User: The target is a Rap1a immunity protein domain-containing protein from Pseudomonadota, and the binder is a nanobody.

Target: MLVAITLSSCSVANENFIHVPEGESQRMTAENRSMTTETLLTAYMNTNVEQRRLAEMYVIGVLDSTEGESWCGFKIASPDAIQEQVYIALKKGIKKSPKKRASIVITSHLTELLPCKDTQ

Starting nanobody: QGQLVESGGGLVQPGGSLRLSCADAGDTSSVFFMAWYRQAPGKERELVARIFFDDDIQYADFVKGRFTISRDNAKSTLYLQMNSLKPEDTAMYYCARDKGLFSPKIYWGQGTRVTVSA

Predicted complex (target, then binder):
């Protein structure tokens, strides 16, 4: 007696959406502890303002935690130039491996483009 | 600070064509993307097409090759060529400008009405 099993796209959460818990905290799990390249790029390009703000905060966090260590560019590249390179990195990354961690894709691209200069 | 001004909307029969224009009278410096959105009565605003700073173009699935986005940077004007129009395309069409991730506000025009009916 199969009367009731219709899955509606409206009742399934958008899997390419950055989720922020409201109210009770979600536990970190293996499935929700990292940001994929496709999820970040989708949010980056979203018309939903909250998704874009979440993408911005993620990107700022990656840049802040890696500049001066993995890559060096805040002194020589404008914010506009850096965000364009982030977009280029994600676009290239999604073609190769859409599930790869976005922070790695961004940092690898910036390390190649703007390596830190060794000093003694 | 600029203002986006759309034009070219109107009443057209099914199968007809319209060309929308969006004049950007403001800052002509770099823009991350420009886009066309639409909103039918009682529905949420949805992306139709956008063009990025590197001329990469993205269309919504419902476009299915019927619309073409383009821009003329010398005139600071964005275009949407709409062919094979259907009654489902009836909506207010909005031009949008995004200056980049670190300038998070999307700037909207006032819209131009497109009505597709017999």
């Amino acid at each position: 007696m199969l009367v009731a099993i219709t899955l509606s796209s409206c009742s399934v959460a958008n899997e390419n959406f950055i989720h922020v818990p409201e109210g009770e905290s979600q536990r970190m799990t293996a499935e929700n502890r990292s940001m994929t390249t496709e999820t970040l790029l989708t949010a980056y390009m979203n018309t939903n303002v909250e998704q874009r703000r979440l993408a911005e905060m993620y990107v700022i966090g990656v840049l802040d935690s890696t500049e001066g260590e993995s890559w060096c560019g805040f002194k020589i590249a404008s914010p506009d130039a850096i965000q364009e390179q982030v977009y280029i990195a994600l676009k290239k990354g999604i073609k190769k491996s859409p599930k790869k961690r976005a922070s790695i894709v961004i940092t690898s691209h910036l390390t190649e483009l703007l390596p830190c200069k060794d000093t003694q | 600070q600029g203002q986006l001004v759309e034009s070219g909307g109107g009443l057209v029969q099914p199968g007809g064509s319209l060309r929308l224009s969006c004049a950007d009278a403001g800052d002509t410096s770099s823009v991350f993307f420009m886009a066309w959105y639409r909103q039918a009565p009682g529905k949420e605003r949805e992306l139709v097409a956008r063009i990025f700073f590197d001329d990469d173009i993205q269309y919504a699935d419902f476009v299915k090759g019927r619309f073409t986005i383009s821009r003329d940077n010398a005139k600071s004007t964005l275009y949407l060529q709409m062919n094979s129009l259907k009654p489902e395309d009836t909506a207010m069409y909005y031009c949008a400008r995004d200056k980049g991730l670190f300038s998070p506000k999307i700037y909207w025009g006032q819209g131009t009405r497109v009505t597709v009916s017999a």

How does this design sit?

Reply: Its CDR3 lays Leu101 and Phe102 against the target's helices, while Asp98 pairs with target Arg52. Binder Phe32, Phe52 and Phe53 gather around target Tyr87, and binder Asp54 and Asp56 pair with target Lys91. Numbering runs sequentially along each chain, without an antibody scheme. All structures and binding effects here, however believable, are computed rather than measured.

User: What happens with Arg50 to Phe and Phe53 to Trp in CDR2?

Reply: A predicted loss. In the parent, Arg50 hydrogen-bonds to the backbone of target Met45, and Phe53 rests against target Glu84, Tyr87 and Ile88. Phenylalanine cannot make that bond, but the variant has no reliable placement, so the cause stays open.

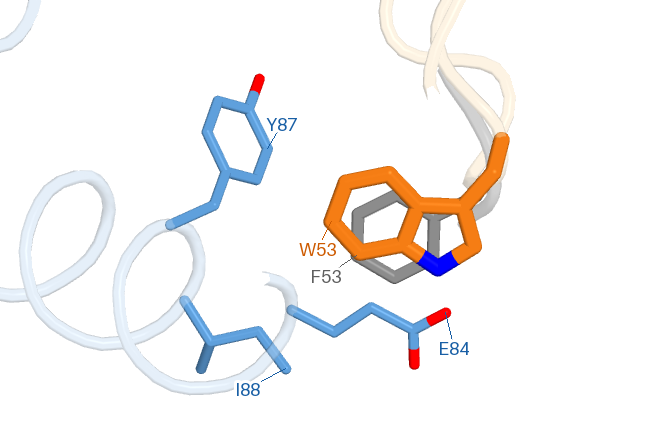
Phe53 to Trp beside target Glu84, Tyr87 and Ile88, with the old side chain gray, the new one orange and target residues blue. Throughout, dashed lines are the polar contacts of just the one model drawn; the text goes by what most predictions agree on, which may be fewer bonds.

User: And Phe53 to Tyr with Gly100 to Thr?

Reply: The predicted loss is large. Tyrosine adds a hydroxyl, and threonine may restrict CDR3 where glycine only grazes target Arg52 and Gln83. The new contacts are too uncertain to implicate either.

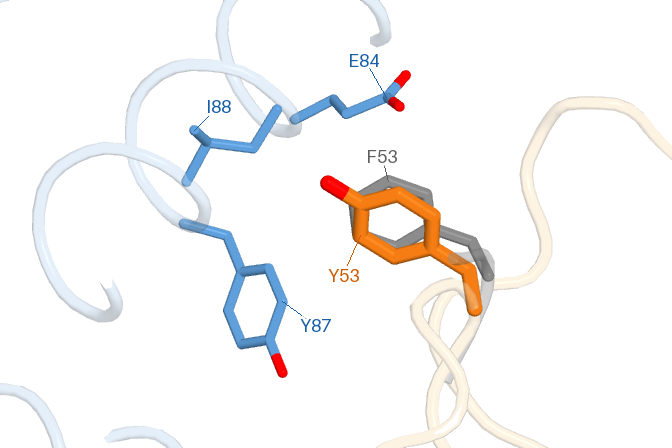
Phe53 to Tyr near target Glu84, Tyr87 and Ile88.

User: Phe53 to Leu with Asp98 to Thr?

Reply: Another large predicted loss, with no dependable pose. Leucine removes an aromatic face, and neutral threonine cannot keep the salt bridge to target Arg52. Either could matter.

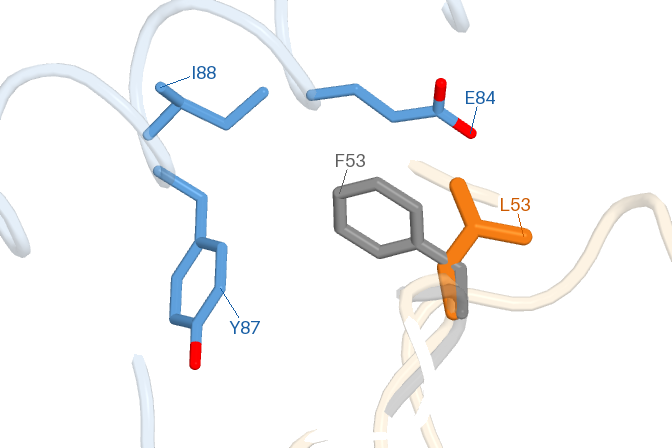
Phe53 to Leu, overlaid on the parent's pose, with target Glu84, Tyr87 and Ile88.

User: What about Phe32 to Ala in CDR1, with Arg50 to Met?

Reply: The prediction is essentially unchanged, so the parent stays. Ala32 still touches target Tyr87 but leaves Tyr44, while Met50 meets target Met45 without the hydrogen bond. Those lost contacts seem dispensable in this combination.

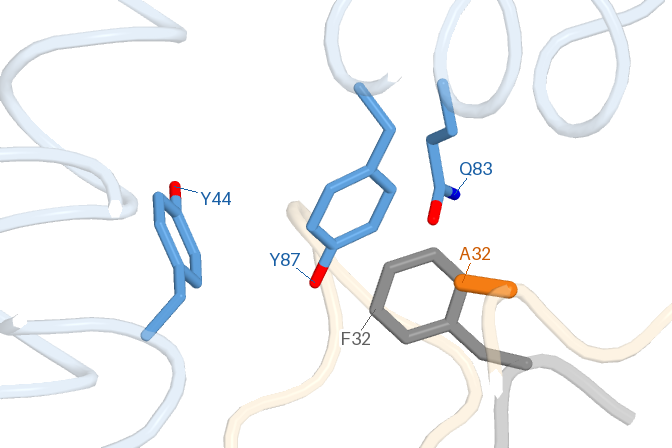
Phe32 to Ala with target Tyr44, Gln83 and Tyr87.

User: Phe53 to Met and Ile106 to Glu?

Reply: This brings a large predicted gain and becomes the parent. In CDR3, Ile106 merely lies against target Arg52, whereas Glu106 forms a salt bridge with it and touches target Val49. Flexible Met53 keeps target Glu84 and Tyr87 and trades Ile88 for Gln83. Charge pairing plausibly helps, but the whole binder shifts, and neither substitution can be credited alone.

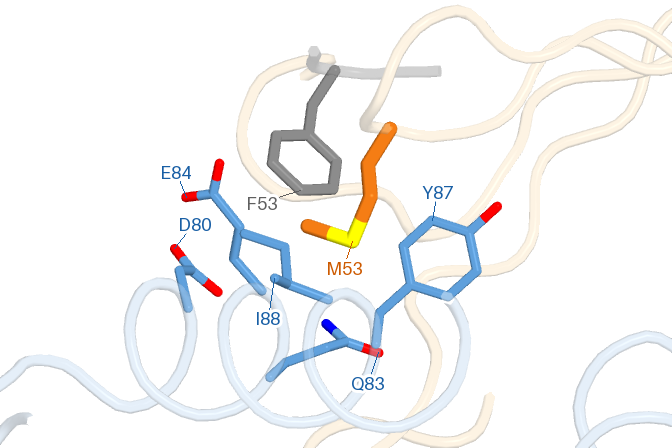
Phe53 to Met among target Gln83, Glu84, Tyr87 and Ile88.

User: Asp54 to Met with Leu101 to Tyr?

Reply: A loss is predicted. Met54 gives up the salt bridge to target Lys91 and a hydrogen bond to target Tyr87. In the shifted pose, Tyr101 lacks leucine's contacts with target Val59 and Ile60, suggesting a poorer fit to that nonpolar patch.

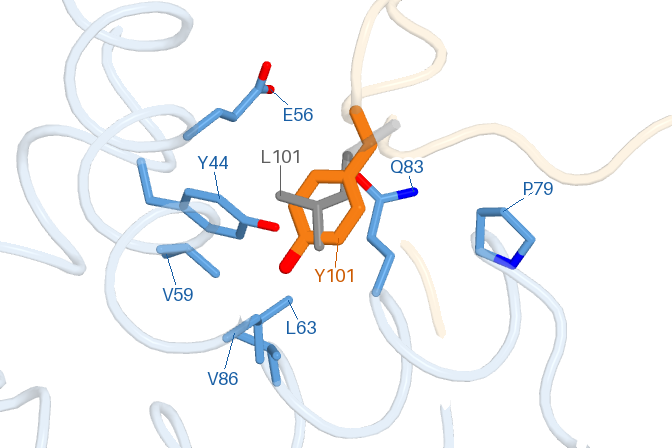
Leu101 to Tyr near target Glu56, Val59 and Gln83.

User: Phe52 to Asp with Leu101 to Ile?

Reply: That pair gives a large predicted loss. Aspartate puts a charge where a ring covers target Met45, and isoleucine's branching may fit target Val59 and Ile60 less well. Without a trustworthy pose, both are conjectures.

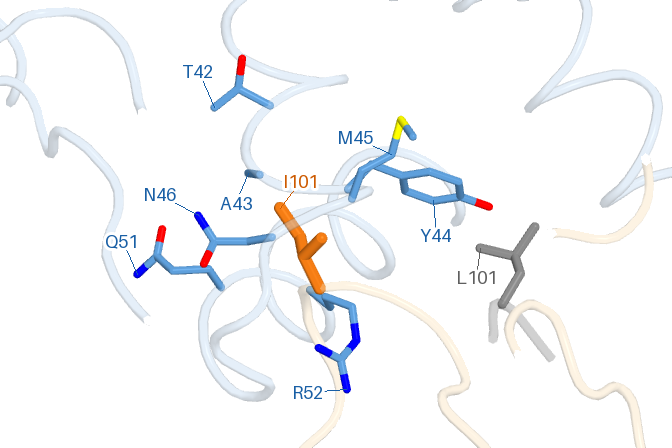
Leu101 to Ile, overlaid on the parent's pose, with target Tyr44, Met45 and Arg52.

User: How about Asp98 to Ala and Glu106 to Tyr?

Reply: Again a large predicted loss. Both parent acids pair with target Arg52, and Asp98 also reaches target Arg53. The variant cannot be placed reliably, but leaving those arginines without acidic partners is a likely cost.

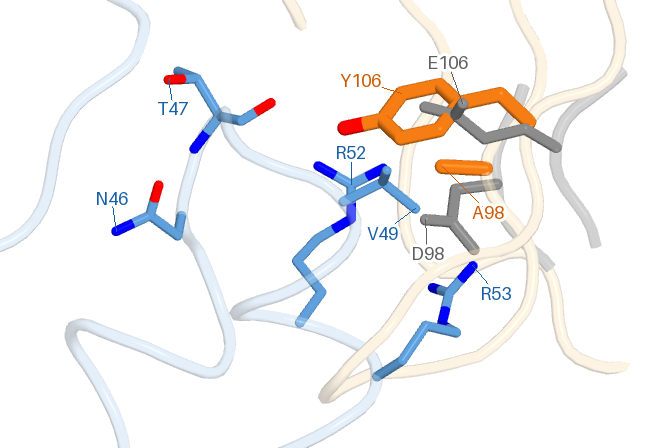
Asp98 to Ala and Glu106 to Tyr, overlaid on the parent's pose, with target Val49, Arg52 and Arg53.

User: Phe52 to Gly with Asp56 to Arg?

Reply: The variant suffers a large predicted loss. Glycine removes the ring against target Met45, and arginine may repel target Lys91, which Asp56 attracts. Its own contacts are unresolved.

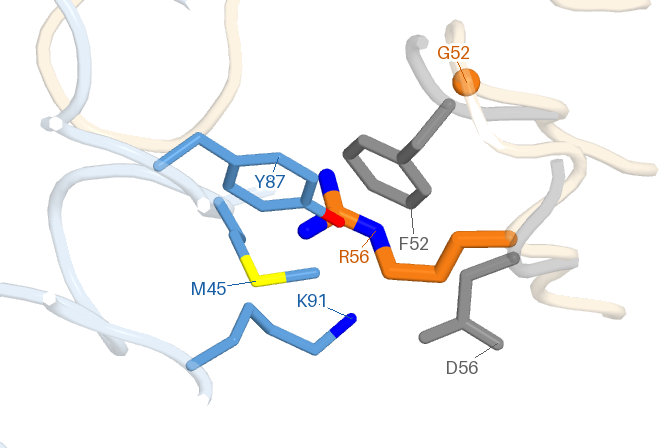
Phe52 to Gly and Asp56 to Arg, overlaid on the parent's pose, with target Met45, Tyr87 and Lys91.

User: Phe32 to Ala, now with Leu101 to Phe?

Reply: A large loss is predicted, and no clear pose emerges. Ala32 is tolerated in the earlier pairing, so suspicion falls on a ring replacing leucine at target Val59 and Ile60, although the parents differ.

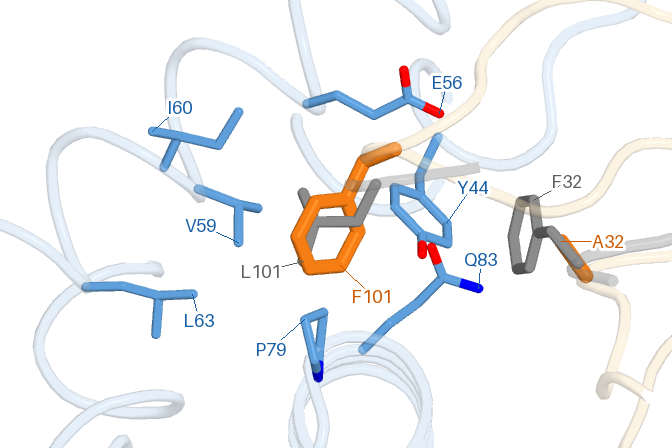
Leu101 to Phe and Phe32 to Ala with target Tyr44, Val59 and Ile60.

User: Lys99 to Gly and Phe102 to Trp?

Reply: A predicted gain, and both pass into the new parent. Position 99 bonds to target Gln83 through its backbone, which glycine preserves. Trp102 keeps target Leu63 and Pro79, exchanges Ile82 for Phe74, and hydrogen-bonds to the Pro79 backbone. Its broader ring and NH donor may explain the gain, though Gly99 could contribute.

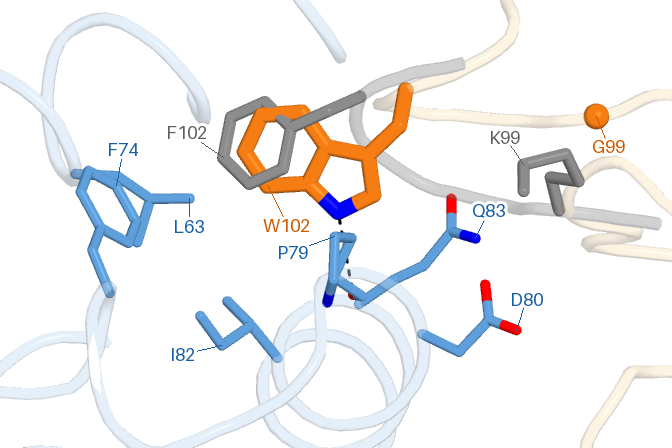
Phe102 to Trp and Lys99 to Gly with target Leu63, Phe74, Pro79 and Gln83.

User: Arg50 to Tyr with Trp102 to Leu?

Reply: Here the predicted loss is large. Tyr50 only brushes target Arg52, and the hydrogen bonds to the target backbone at Met45 and Pro79 disappear. As the binder shifts, Leu102 leaves tryptophan's site for target Tyr44, Val59, Ile60 and Gln83, apparently without compensating.

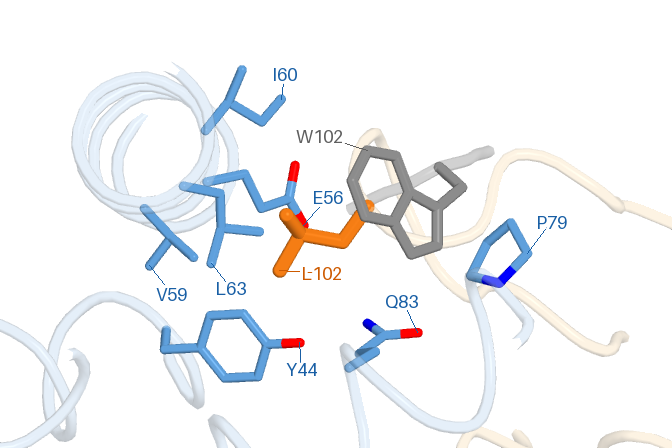
Trp102 to Leu among target Tyr44, Val59, Leu63 and Pro79.

User: Ser30 to Arg with Glu106 to Tyr?

Reply: This also yields a large predicted loss. In CDR1, Arg30 touches target Asp80 but lacks serine's hydrogen bond. Tyr106 finds no lasting partner in place of target Arg52, and the altered pose separates binder Asp98 from target Arg53. Both variants carrying Tyr106 fare badly, hinting that the acid matters.

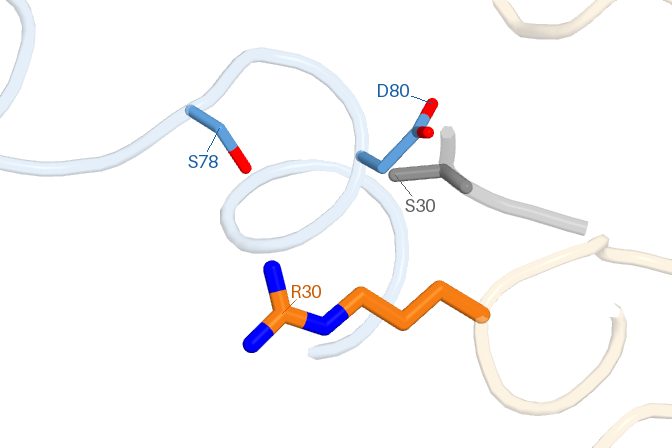
Ser30 to Arg near target Ser78 and Asp80, with the parent overlaid on the new pose.

User: Asp56 to Ser and Pro104 to Leu?

Reply: The result is a predicted loss. Ser56 swaps the salt bridge with target Lys91 for a hydrogen bond to target Tyr87. Leu104 extends beyond target Arg53 to Glu56 and Ile60, but that packing may not repay the lost charge or proline's stiffening of CDR3.

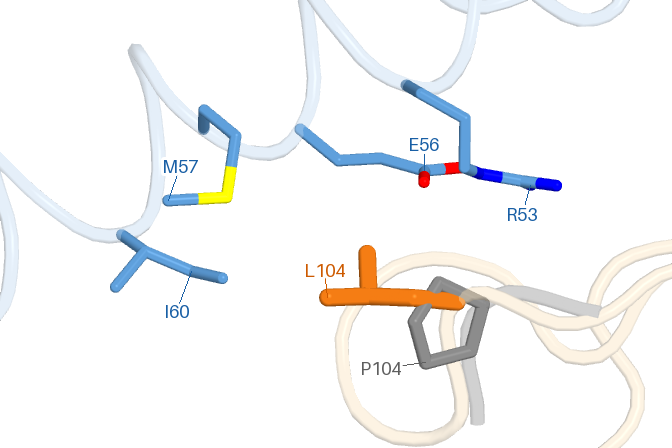
Pro104 to Leu beside target Arg53, Glu56 and Ile60.

User: Met53 to Ile with Ile57 to Thr?

Reply: Predicted binding holds about level, and the parent is kept. Ile53 meets target Gln83 and Glu84 as methionine does. Thr57 loses CDR2's backbone bonds to target Asn16 and Ile18 and its contact with Phe17; the contacts don't explain why that costs so little.

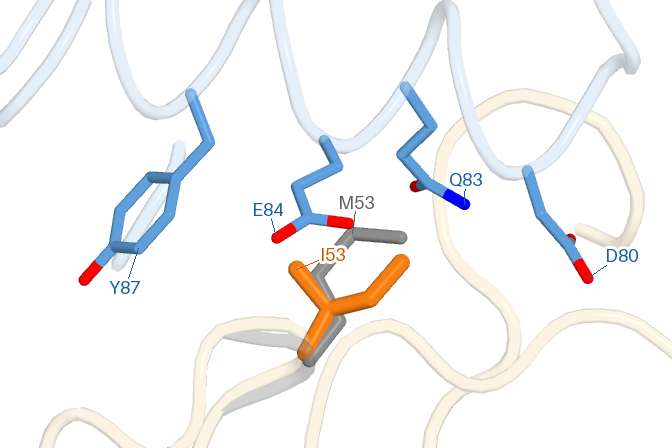
Met53 to Ile near target Gln83 and Glu84, with the parent overlaid on the new pose.

User: Met53 to Phe with Trp102 to Phe?

Reply: Restoring both starting residues causes a large predicted loss. The binder moves, and position 53 trades target Gln83 for Tyr87. Phe102 gains target Ile82 but loses Leu63, Phe74 and the bond to Pro79. Their separate costs are unknown.

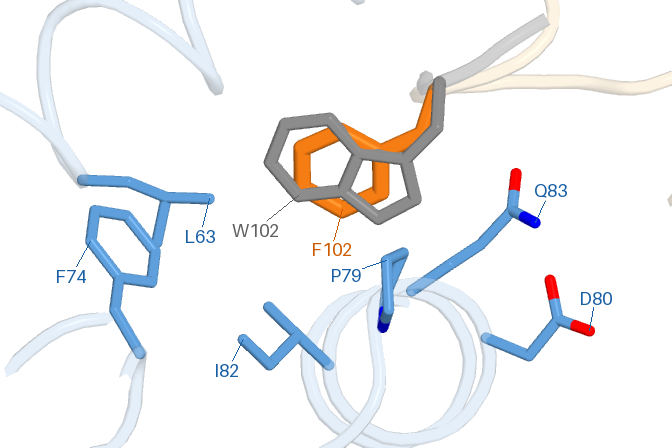
Trp102 to Phe with target Leu63, Phe74, Pro79 and Ile82.

User: Asp55 to Asn with Ile57 to Arg?

Reply: Little change is predicted, so neither is adopted. Position 55 hardly reaches the target either way. Arg57 bonds to the backbone of target Asn14, perhaps offsetting the lost pairing with target Asn16 and Ile18.

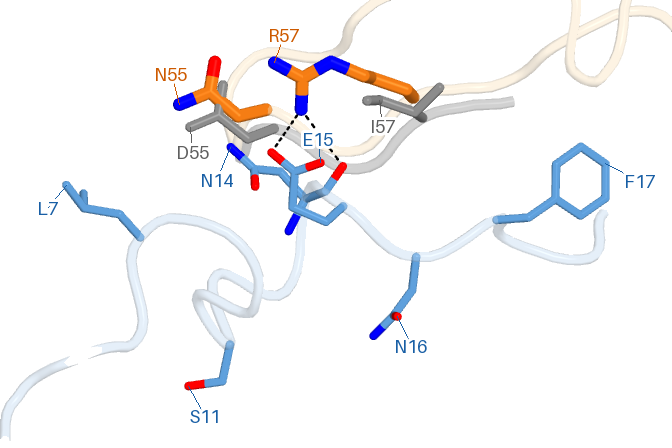
Ile57 to Arg and Asp55 to Asn near target Asn14, Asn16 and Phe17.

User: Which design comes out best?

Reply: The one combining Phe53 to Met, Lys99 to Gly, Phe102 to Trp and Ile106 to Glu, a large predicted gain over the start with a confidently modelled interface.

Its sequence: QGQLVESGGGLVQPGGSLRLSCADAGDTSSVFFMAWYRQAPGKERELVARIFMDDDIQYADFVKGRFTISRDNAKSTLYLQMNSLKPEDTAMYYCARDGGLWSPKEYWGQGTRVTVSA

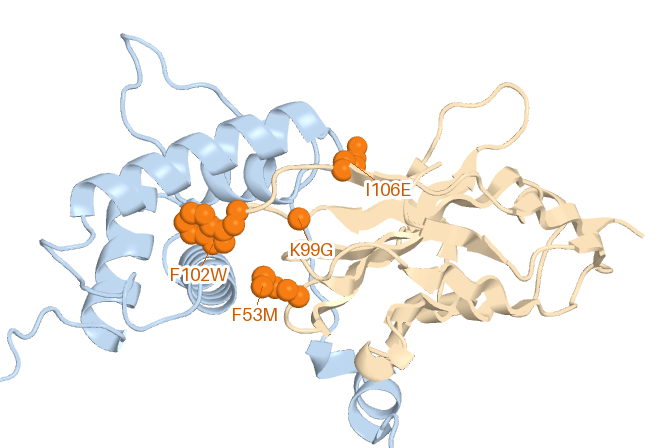
The final complex, with the target pale blue, the binder pale orange and side chains that differ from the start as orange spheres.

User: What does this target want from a binder?

Reply: Since substitutions come in pairs, individual preferences are inferences. In CDR3, the predictions favor acids at 98 and 106 facing the target's Arg52 and Arg53 patch, leucine at 101 against target Val59 and Ile60, and tryptophan at 102 against target Leu63, Phe74 and Pro79. In CDR2, they favor phenylalanine at 52 over target Met45, methionine or perhaps isoleucine at 53, and acids at 54 and 56 beside target Lys91. Binder positions 55 and 57 look more forgiving.

The predictions argue against neutralizing or reversing those interface acids, stripping the ring from 52, putting aromatics at 53, reshaping Leu101 or shrinking Trp102.